The target was L-dopachrome isomerase from Echinacea.

Target sequence: MPLIVINTNIQKSLIPEGFLKGFTKVYSEAVGREEKAINCSLFSGVEMIKNGTDDPACVITIQHTISQDTDGRRATNKILLDYMQTQLKLTDDIMTRFNVVFLTPGRDEIGTSTGLLCDKK

Starting nanobody, numbered sequentially along the chain: DVQLVESGGGLVQAGGSLRLSCAASGFTFSKYNMYWGRQAPGKGREWVSGITFKGSYTAYASSVKGRFTISRDNAKNTLYLQMNNLKPEDTALYYCAKDSVTEDGSSYWGQGTQVTVSS

In silico complex, binder last:
Amino acid sequence: MPLIVINTNIQKSLIPEGFLKGFTKVYSEAVGREEKAINCSLFSGVEMIKNGTDDPACVITIQHTISQDTDGRRATNKILLDYMQTQLKLTDDIMTRFNVVFLTPGRDEIGTSTGLLCDKK
Amino acid sequence: DVQLVESGGGLVQAGGSLRLSCAASGFTFSKYNMYWGRQAPGKGREWVSGITFKGSYTAYASSVKGRFTISRDNAKNTLYLQMNNLKPEDTALYYCAKDSVTEDGSSYWGQGTQVTVSS
Repeated sequence: MPLIVINTNIQKSLIPEGFLKGFTKVYSEAVGREEKAINCSLFSGVEMIKNGTDDPACVITIQHTISQDTDGRRATNKILLDYMQTQLKLTDDIMTRFNVVFLTPGRDEIGTSTGLLCDKK
Repeated sequence: DVQLVESGGGLVQAGGSLRLSCAASGFTFSKYNMYWGRQAPGKGREWVSGITFKGSYTAYASSVKGRFTISRDNAKNTLYLQMNNLKPEDTALYYCAKDSVTEDGSSYWGQGTQVTVSS
């Protein structure tokens, strides 16, 4: 059950229709998980300071109980950031202000309406 | 028993091309992302390229982007690396790897095929 949050100061008016669904499809294939199992939120137009400026920036926080090795995360990072750059029509310089954070919580660190994720199956 | 057998290496002049193959067996090839890596003499292992299990998305190290193309044929259980405009710094043992999505993140590697680029 991947839980993904995209925070960016890029305004919603500059984000193409279908961007979030497209992002979930890209991530689904990059990590080999069903698209319907991916939970993704987009927070656009938020205030951000990165490296001392308010130029365009983005932090993508991925919480997934199963992780790839370093080579897999390297591939996933490039695939996701290529999607971001293409869809948002950004320069290579601006893409240096984009980060993906990979977190691997334990199943006992994710709460559900009925208990903890580790209580399932 | 996962088996990954690379082939297609050899000696080539700078500016030339080679196509590497990786024959896979012992697992359901079409369910796993695949990578190419390389190791030059006296240097550490370098990740080169990756491809998703459906083949829809690819990624490249900056040193090879635009010159190398990764691909896969899931019907033949084979991974490929097309290497164009080869440079002496591309000289290395090239190996393929199967992605492993586990908490320890261990990958399984082939034994490799040697590529030597003369100037």

All structures and binding outcomes here were predicted, and none was tested by experiment.

## Variant 1: Y35I

Y35I replaced a CDR1 tyrosine that rested against the target's D71 and G72. The variant was predicted to bind more weakly than the starting design, which remained the running best. No reliable bound model emerged. A side chain that branches close to the backbone may have fitted poorly here.

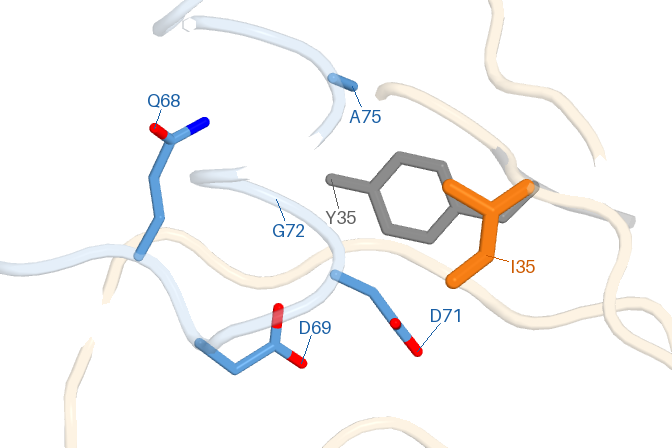
Y35I near target D71, G72 and A75, with the old side chain in gray, the new one in orange and target residues in blue. The close-ups each come from a single predicted structure, whose polar contacts are dashed; only those that persist from model to model count as bonds in the text.

## Variant 2: S107A

In CDR3, S107A removed a hydroxyl from a residue that hydrogen-bonded to the target's D69. Predicted binding was essentially unchanged, and serine was retained. The variant could not be placed with confidence, but the outcome suggested that the hydroxyl contributed little in this design.

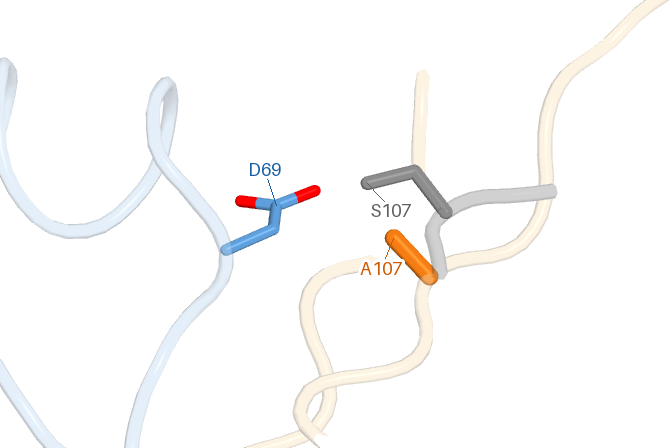
S107A beside target D69.

## Variant 3: D99H

D99H replaced a CDR3 aspartate whose negative charge sat close to that of the target's D69. This variant was expected to be a stronger binder and became the running best. H99 hydrogen-bonded to target Q68 and lay against Q68 and G72, although the binder's V101 lost contact with target I66. Exchanging charge repulsion for a largely neutral, hydrogen-bonding ring probably outweighed that loss.

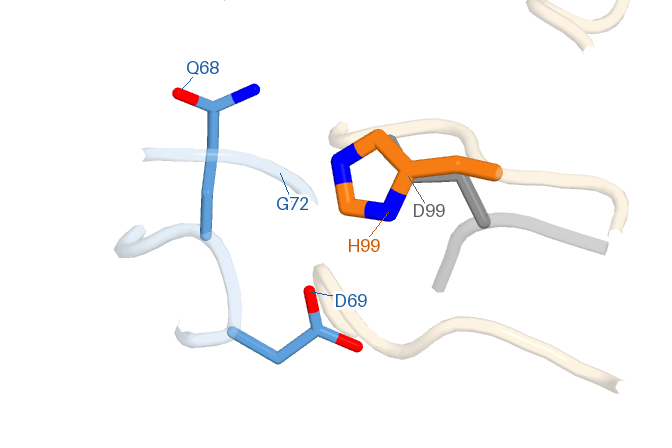
D99H with target Q68, D69 and G72.

## Variant 4: F53V/Y57F

F53V/Y57F altered two CDR2 aromatics. F53 leaned on the target's E29, while Y57 touched target V26, E29 and I79, all in helices. The pair was predicted to bind far more weakly than the running best and gave no dependable complex. Losing the ring at 53, the hydroxyl at 57 or both could have been responsible.

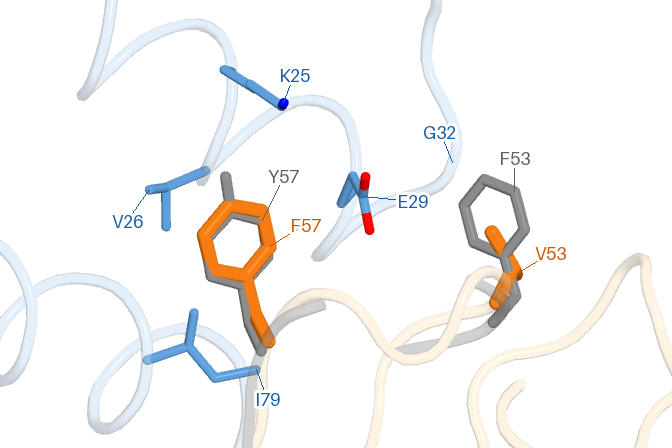
F53V/Y57F near target V26, E29 and I79.

## Variant 5: F53R

F53R put a positive charge in place of the ring that touched the target's E29. A much weaker binder was predicted, with no trustworthy bound arrangement. Arginine can pair with glutamate, but a nearby opposite charge does not guarantee a salt bridge, and the flexible chain may have been a poor replacement for a flat ring.

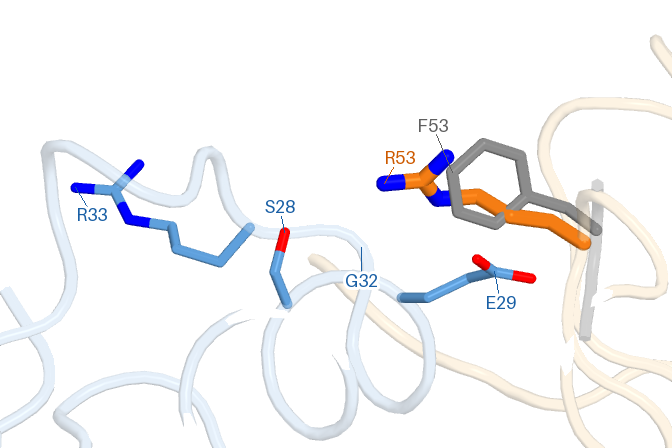
F53R with target S28, E29, G32 and R33.

## Variant 6: F53Q

F53Q exchanged the same ring beside target E29 for a neutral, polar amide. This variant too was predicted to bind far more weakly, and its placement was uncertain. Arginine's charge was therefore unlikely to be the whole explanation for the previous result, since both substitutions removed aromatic surface.

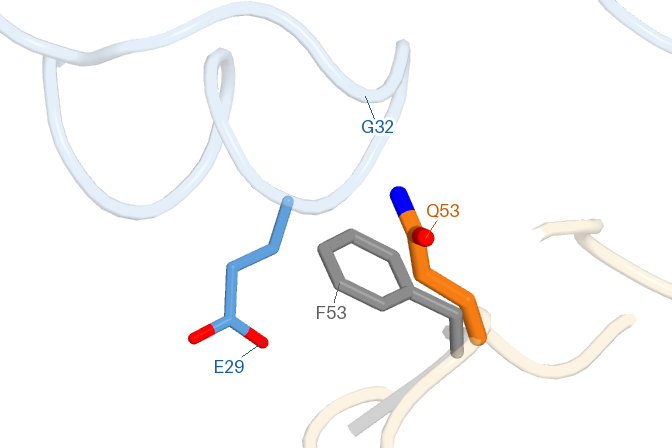
F53Q near target E29 and G32.

## Variant 7: Y57L/S107L

Y57L/S107L introduced leucine into two loops. Y57 had covered target V26, E29 and I79, and S107 in the running best hydrogen-bonded to target D69 through both backbone and side chain. The variant was expected to be a much weaker binder. Its contacts could not be modelled reliably. Lost aromatic packing and a greasy group beside an aspartate were both plausible causes.

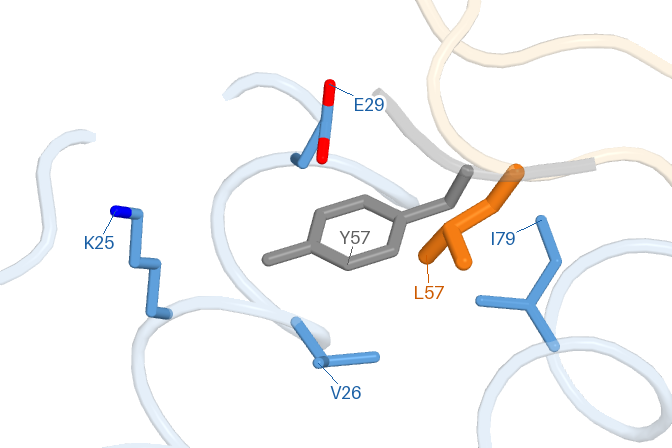
Y57L with target K25, V26, E29 and I79.

## Variant 8: F53P

F53P replaced the phenylalanine against target E29 with proline, which restricts the backbone. The nanobody was predicted to bind more weakly. P53 still touched E29, but the binder shifted. Its Y57 gained hydrogen bonds to target D82, its N33 traded a hydrogen bond to the backbone of target A30 for simple packing, and its Y35 left target D71 and G72. The new contacts apparently did not repay the lost ones.

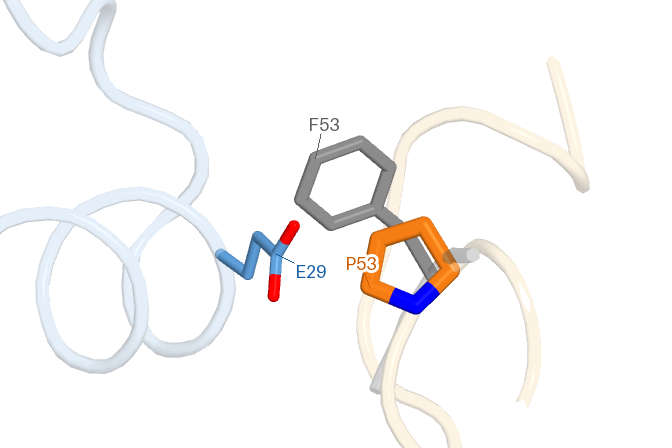
F53P beside target E29, with the old binder laid onto the new pose.

## Variant 9: E103D

E103D shortened an acidic CDR3 side chain that had no persistent contact with the target. The variant was predicted to bind more tightly, so the running best now carried D99H/E103D. D103 made no lasting contact either, leaving the gain unexplained by the interface. An effect on the loop's preferred shape was one possibility.

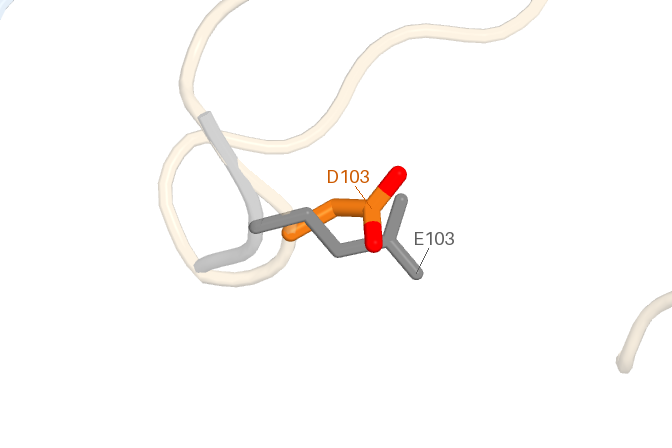
E103D, with no target residue close enough to be drawn.

## Variant 10: F53M

F53M swapped the ring on target E29 for a flexible hydrophobic chain of similar size. Compared with the new running best, it was expected to be a far weaker binder, and no convincing complex was found. Hydrophobicity alone thus seemed insufficient at 53, pointing to a need for phenylalanine's rigid, flat shape.

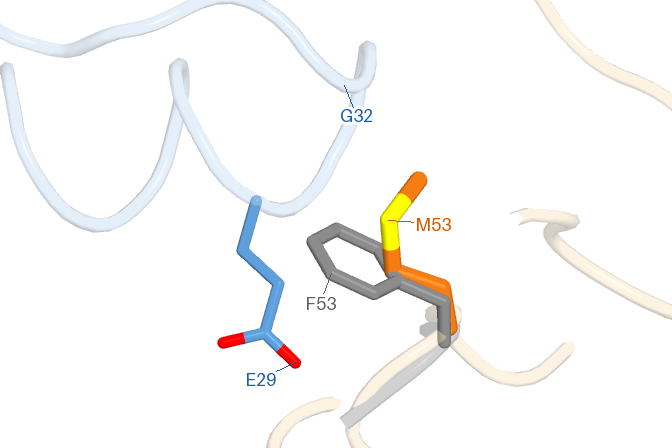
F53M near target E29 and G32.

## Variant 11: S56A

S56A removed the hydroxyl of a CDR2 serine that held the target's E29 through backbone and side-chain hydrogen bonds. The prediction was for a weaker binder. A56 only grazed E29. A carboxylate loses contact with water as an interface closes around it, and the serine probably helped compensate by donating hydrogen bonds.

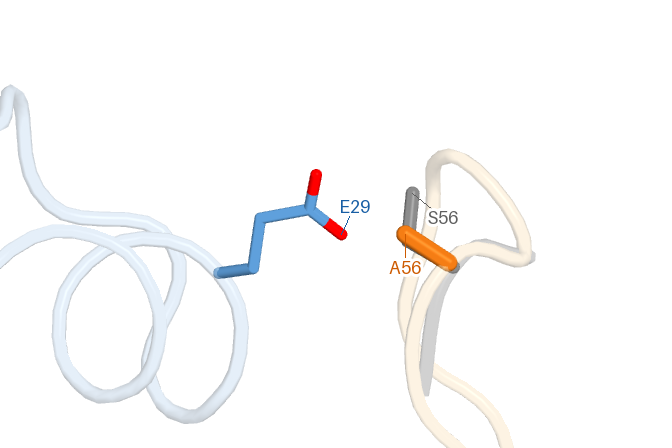
S56A beside target E29.

## Variant 12: T58S

T58S took a methyl group from a CDR2 threonine that just brushed the target's I79. The variant was predicted to bind more weakly. S58 made only glancing contact with target I79 and D82, which did not explain the loss. Threonine's branching may have helped steady the neighboring binder residues.

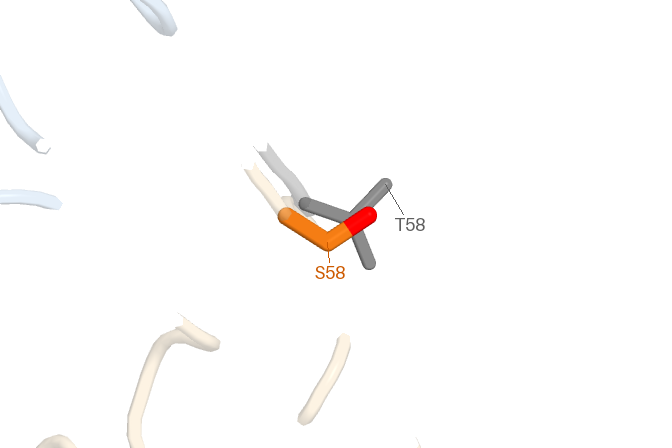
T58S, with no target residue near enough to show.

## Variant 13: T52W/S107H

T52W/S107H replaced two small hydroxyl-bearing residues with rings. T52 had nestled against target E29 and hydrogen-bonded to it, while S107 bonded to target D69. A far weaker binder was expected, and its position on the target was unresolved. Either ring could have crowded a close polar contact, but their effects could not be separated.

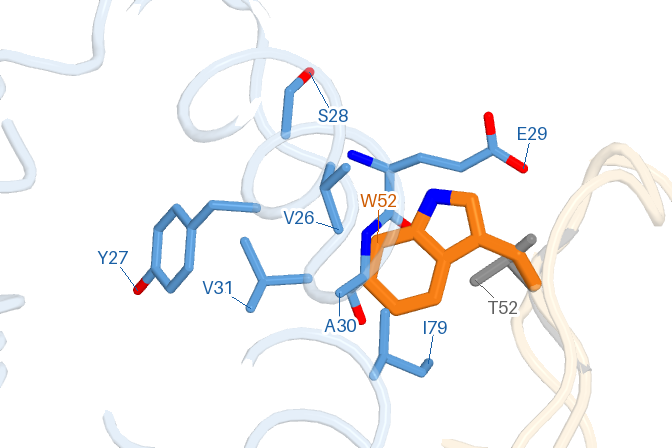
T52W near target V26, E29 and A30, with the variant laid onto the earlier design's pose.

## Variant 14: Y57F/G105L

Y57F/G105L removed the hydroxyl from the tyrosine on target V26, E29 and I79, and enlarged a CDR3 glycine whose backbone bonded to that of target D69. The pair was predicted to bind much more weakly.

F57 kept the tyrosine's partners and added target K25. L105 touched target Q68, but the backbone bonds from binder positions 105 and 107 to D69 were gone. The binder's Y35 gained a hydrogen bond to target D71 while leaving G72 and A75. Disruption of CDR3 looked the likelier cause, although neither substitution was tested alone.

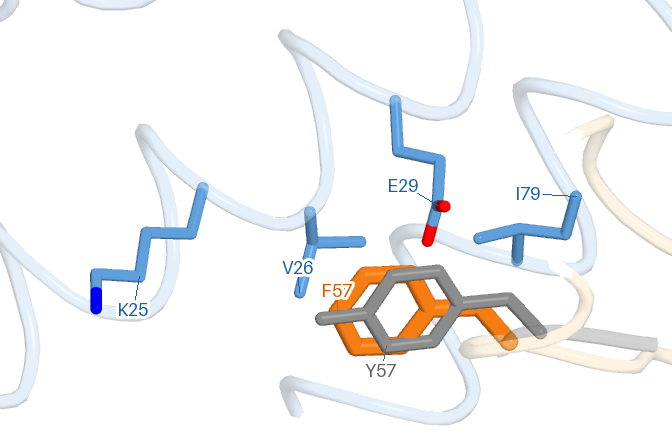
Y57F with target K25, V26, E29 and I79.

## Variant 15: G55H

G55H added a ring to a CDR2 glycine in marginal contact with target E29. The result was expected to be a much weaker binder, with no reliable bound structure. Glycine permits backbone angles that other residues resist, so histidine may have distorted the turn around E29.

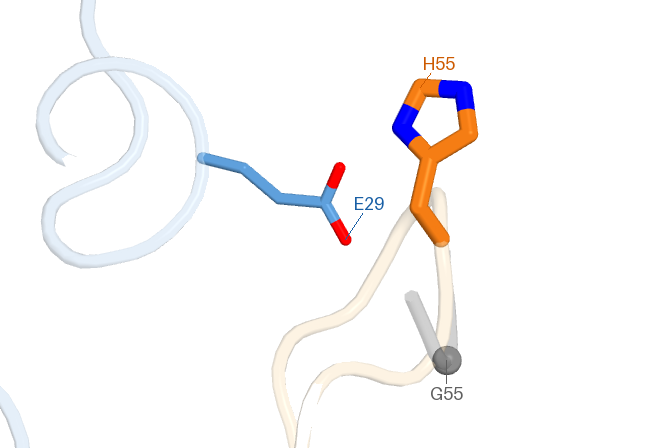
G55H beside target E29, with the variant laid onto the earlier design's pose.

## Variant 16: Y57I

Y57I put a branched aliphatic side chain in place of the ring spanning target V26, E29 and I79. This nanobody was predicted to bind more weakly. I57 reached the same residues, but the binder's S56 lost its backbone hydrogen bond to E29. The tyrosine may therefore have positioned its neighbor as well as supplying packing surface.

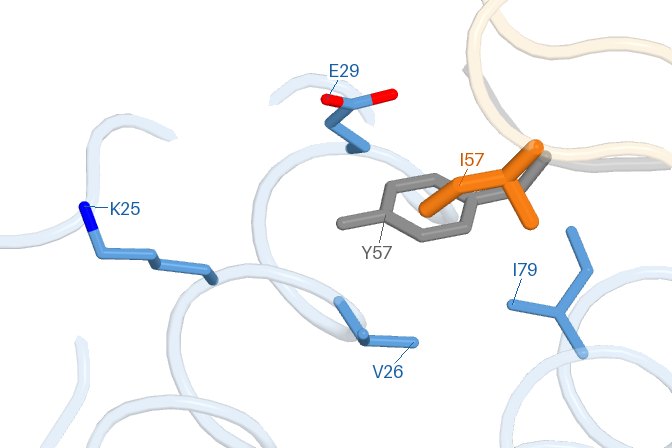
Y57I among target K25, V26, E29 and I79.

## Variant 17: Y35S/T102G

Y35S/T102G trimmed two side chains. In CDR1, Y35 lay against target D71, G72 and A75, and in CDR3, T102 skimmed target G32. The variant was predicted to bind far more tightly and became the running best.

S35 scarcely reached A75, while the backbones of binder G102 and D103 formed hydrogen bonds to target S67. The binder's H99 exchanged its contacts with target Q68 for packing against D71, its W47 left D71, and its Y57 gained target K25. Glycine's flexibility and the room freed at 35 may have let CDR3 settle against the target loop, but neither substitution could be credited alone.

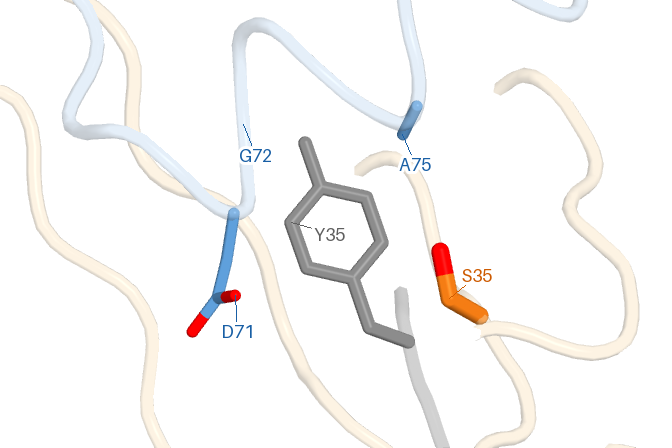
Y35S with target D71, G72 and A75.

## What the predictions favored

The overall best design carried Y35S/D99H/T102G/E103D. Its interface was modelled with confidence, and it was expected to be a far stronger binder than the starting nanobody.

Final sequence: DVQLVESGGGLVQAGGSLRLSCAASGFTFSKYNMSWGRQAPGKGREWVSGITFKGSYTAYASSVKGRFTISRDNAKNTLYLQMNNLKPEDTALYYCAKHSVGDDGSSYWGQGTQVTVSS

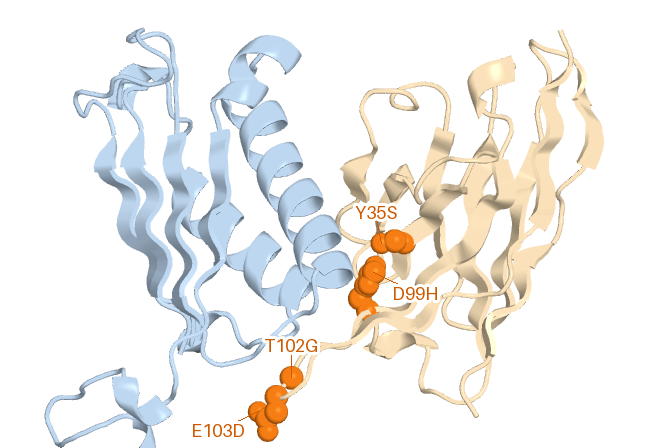
The final complex, with the target in pale blue, the binder in pale orange and side chains that differ from the start as orange spheres.

The predictions favored an intact CDR2 around the target's E29: small hydrogen-bond donors at T52 and S56, phenylalanine at 53, glycine at 55, tyrosine at 57 and threonine at 58, with the K54 backbone also bonding to E29. In the final model, binder N33 bonded to the backbone of target A30. The framework contributed too, with W47 against target R74 and K78, K65 in a salt bridge with target D82, and W109 bonded to target D71, though these binder positions were never varied.

Along the target's stretch from I66 to G72, the predictions favored histidine over aspartate at binder position 99, aspartate over glutamate at 103, and the combination of a small serine at 35 with glycine at 102. In that arrangement, the CDR3 backbone hydrogen-bonded to target S67 and D69.

The choices to avoid, by these predictions, were a negative charge at binder position 99, nonaromatic replacements at 53 or 57, loss of the hydroxyl at 56, isoleucine at 35 and bulk at 55. Larger residues at 52, 105 and 107 were also disfavored, although they were tried only alongside other substitutions.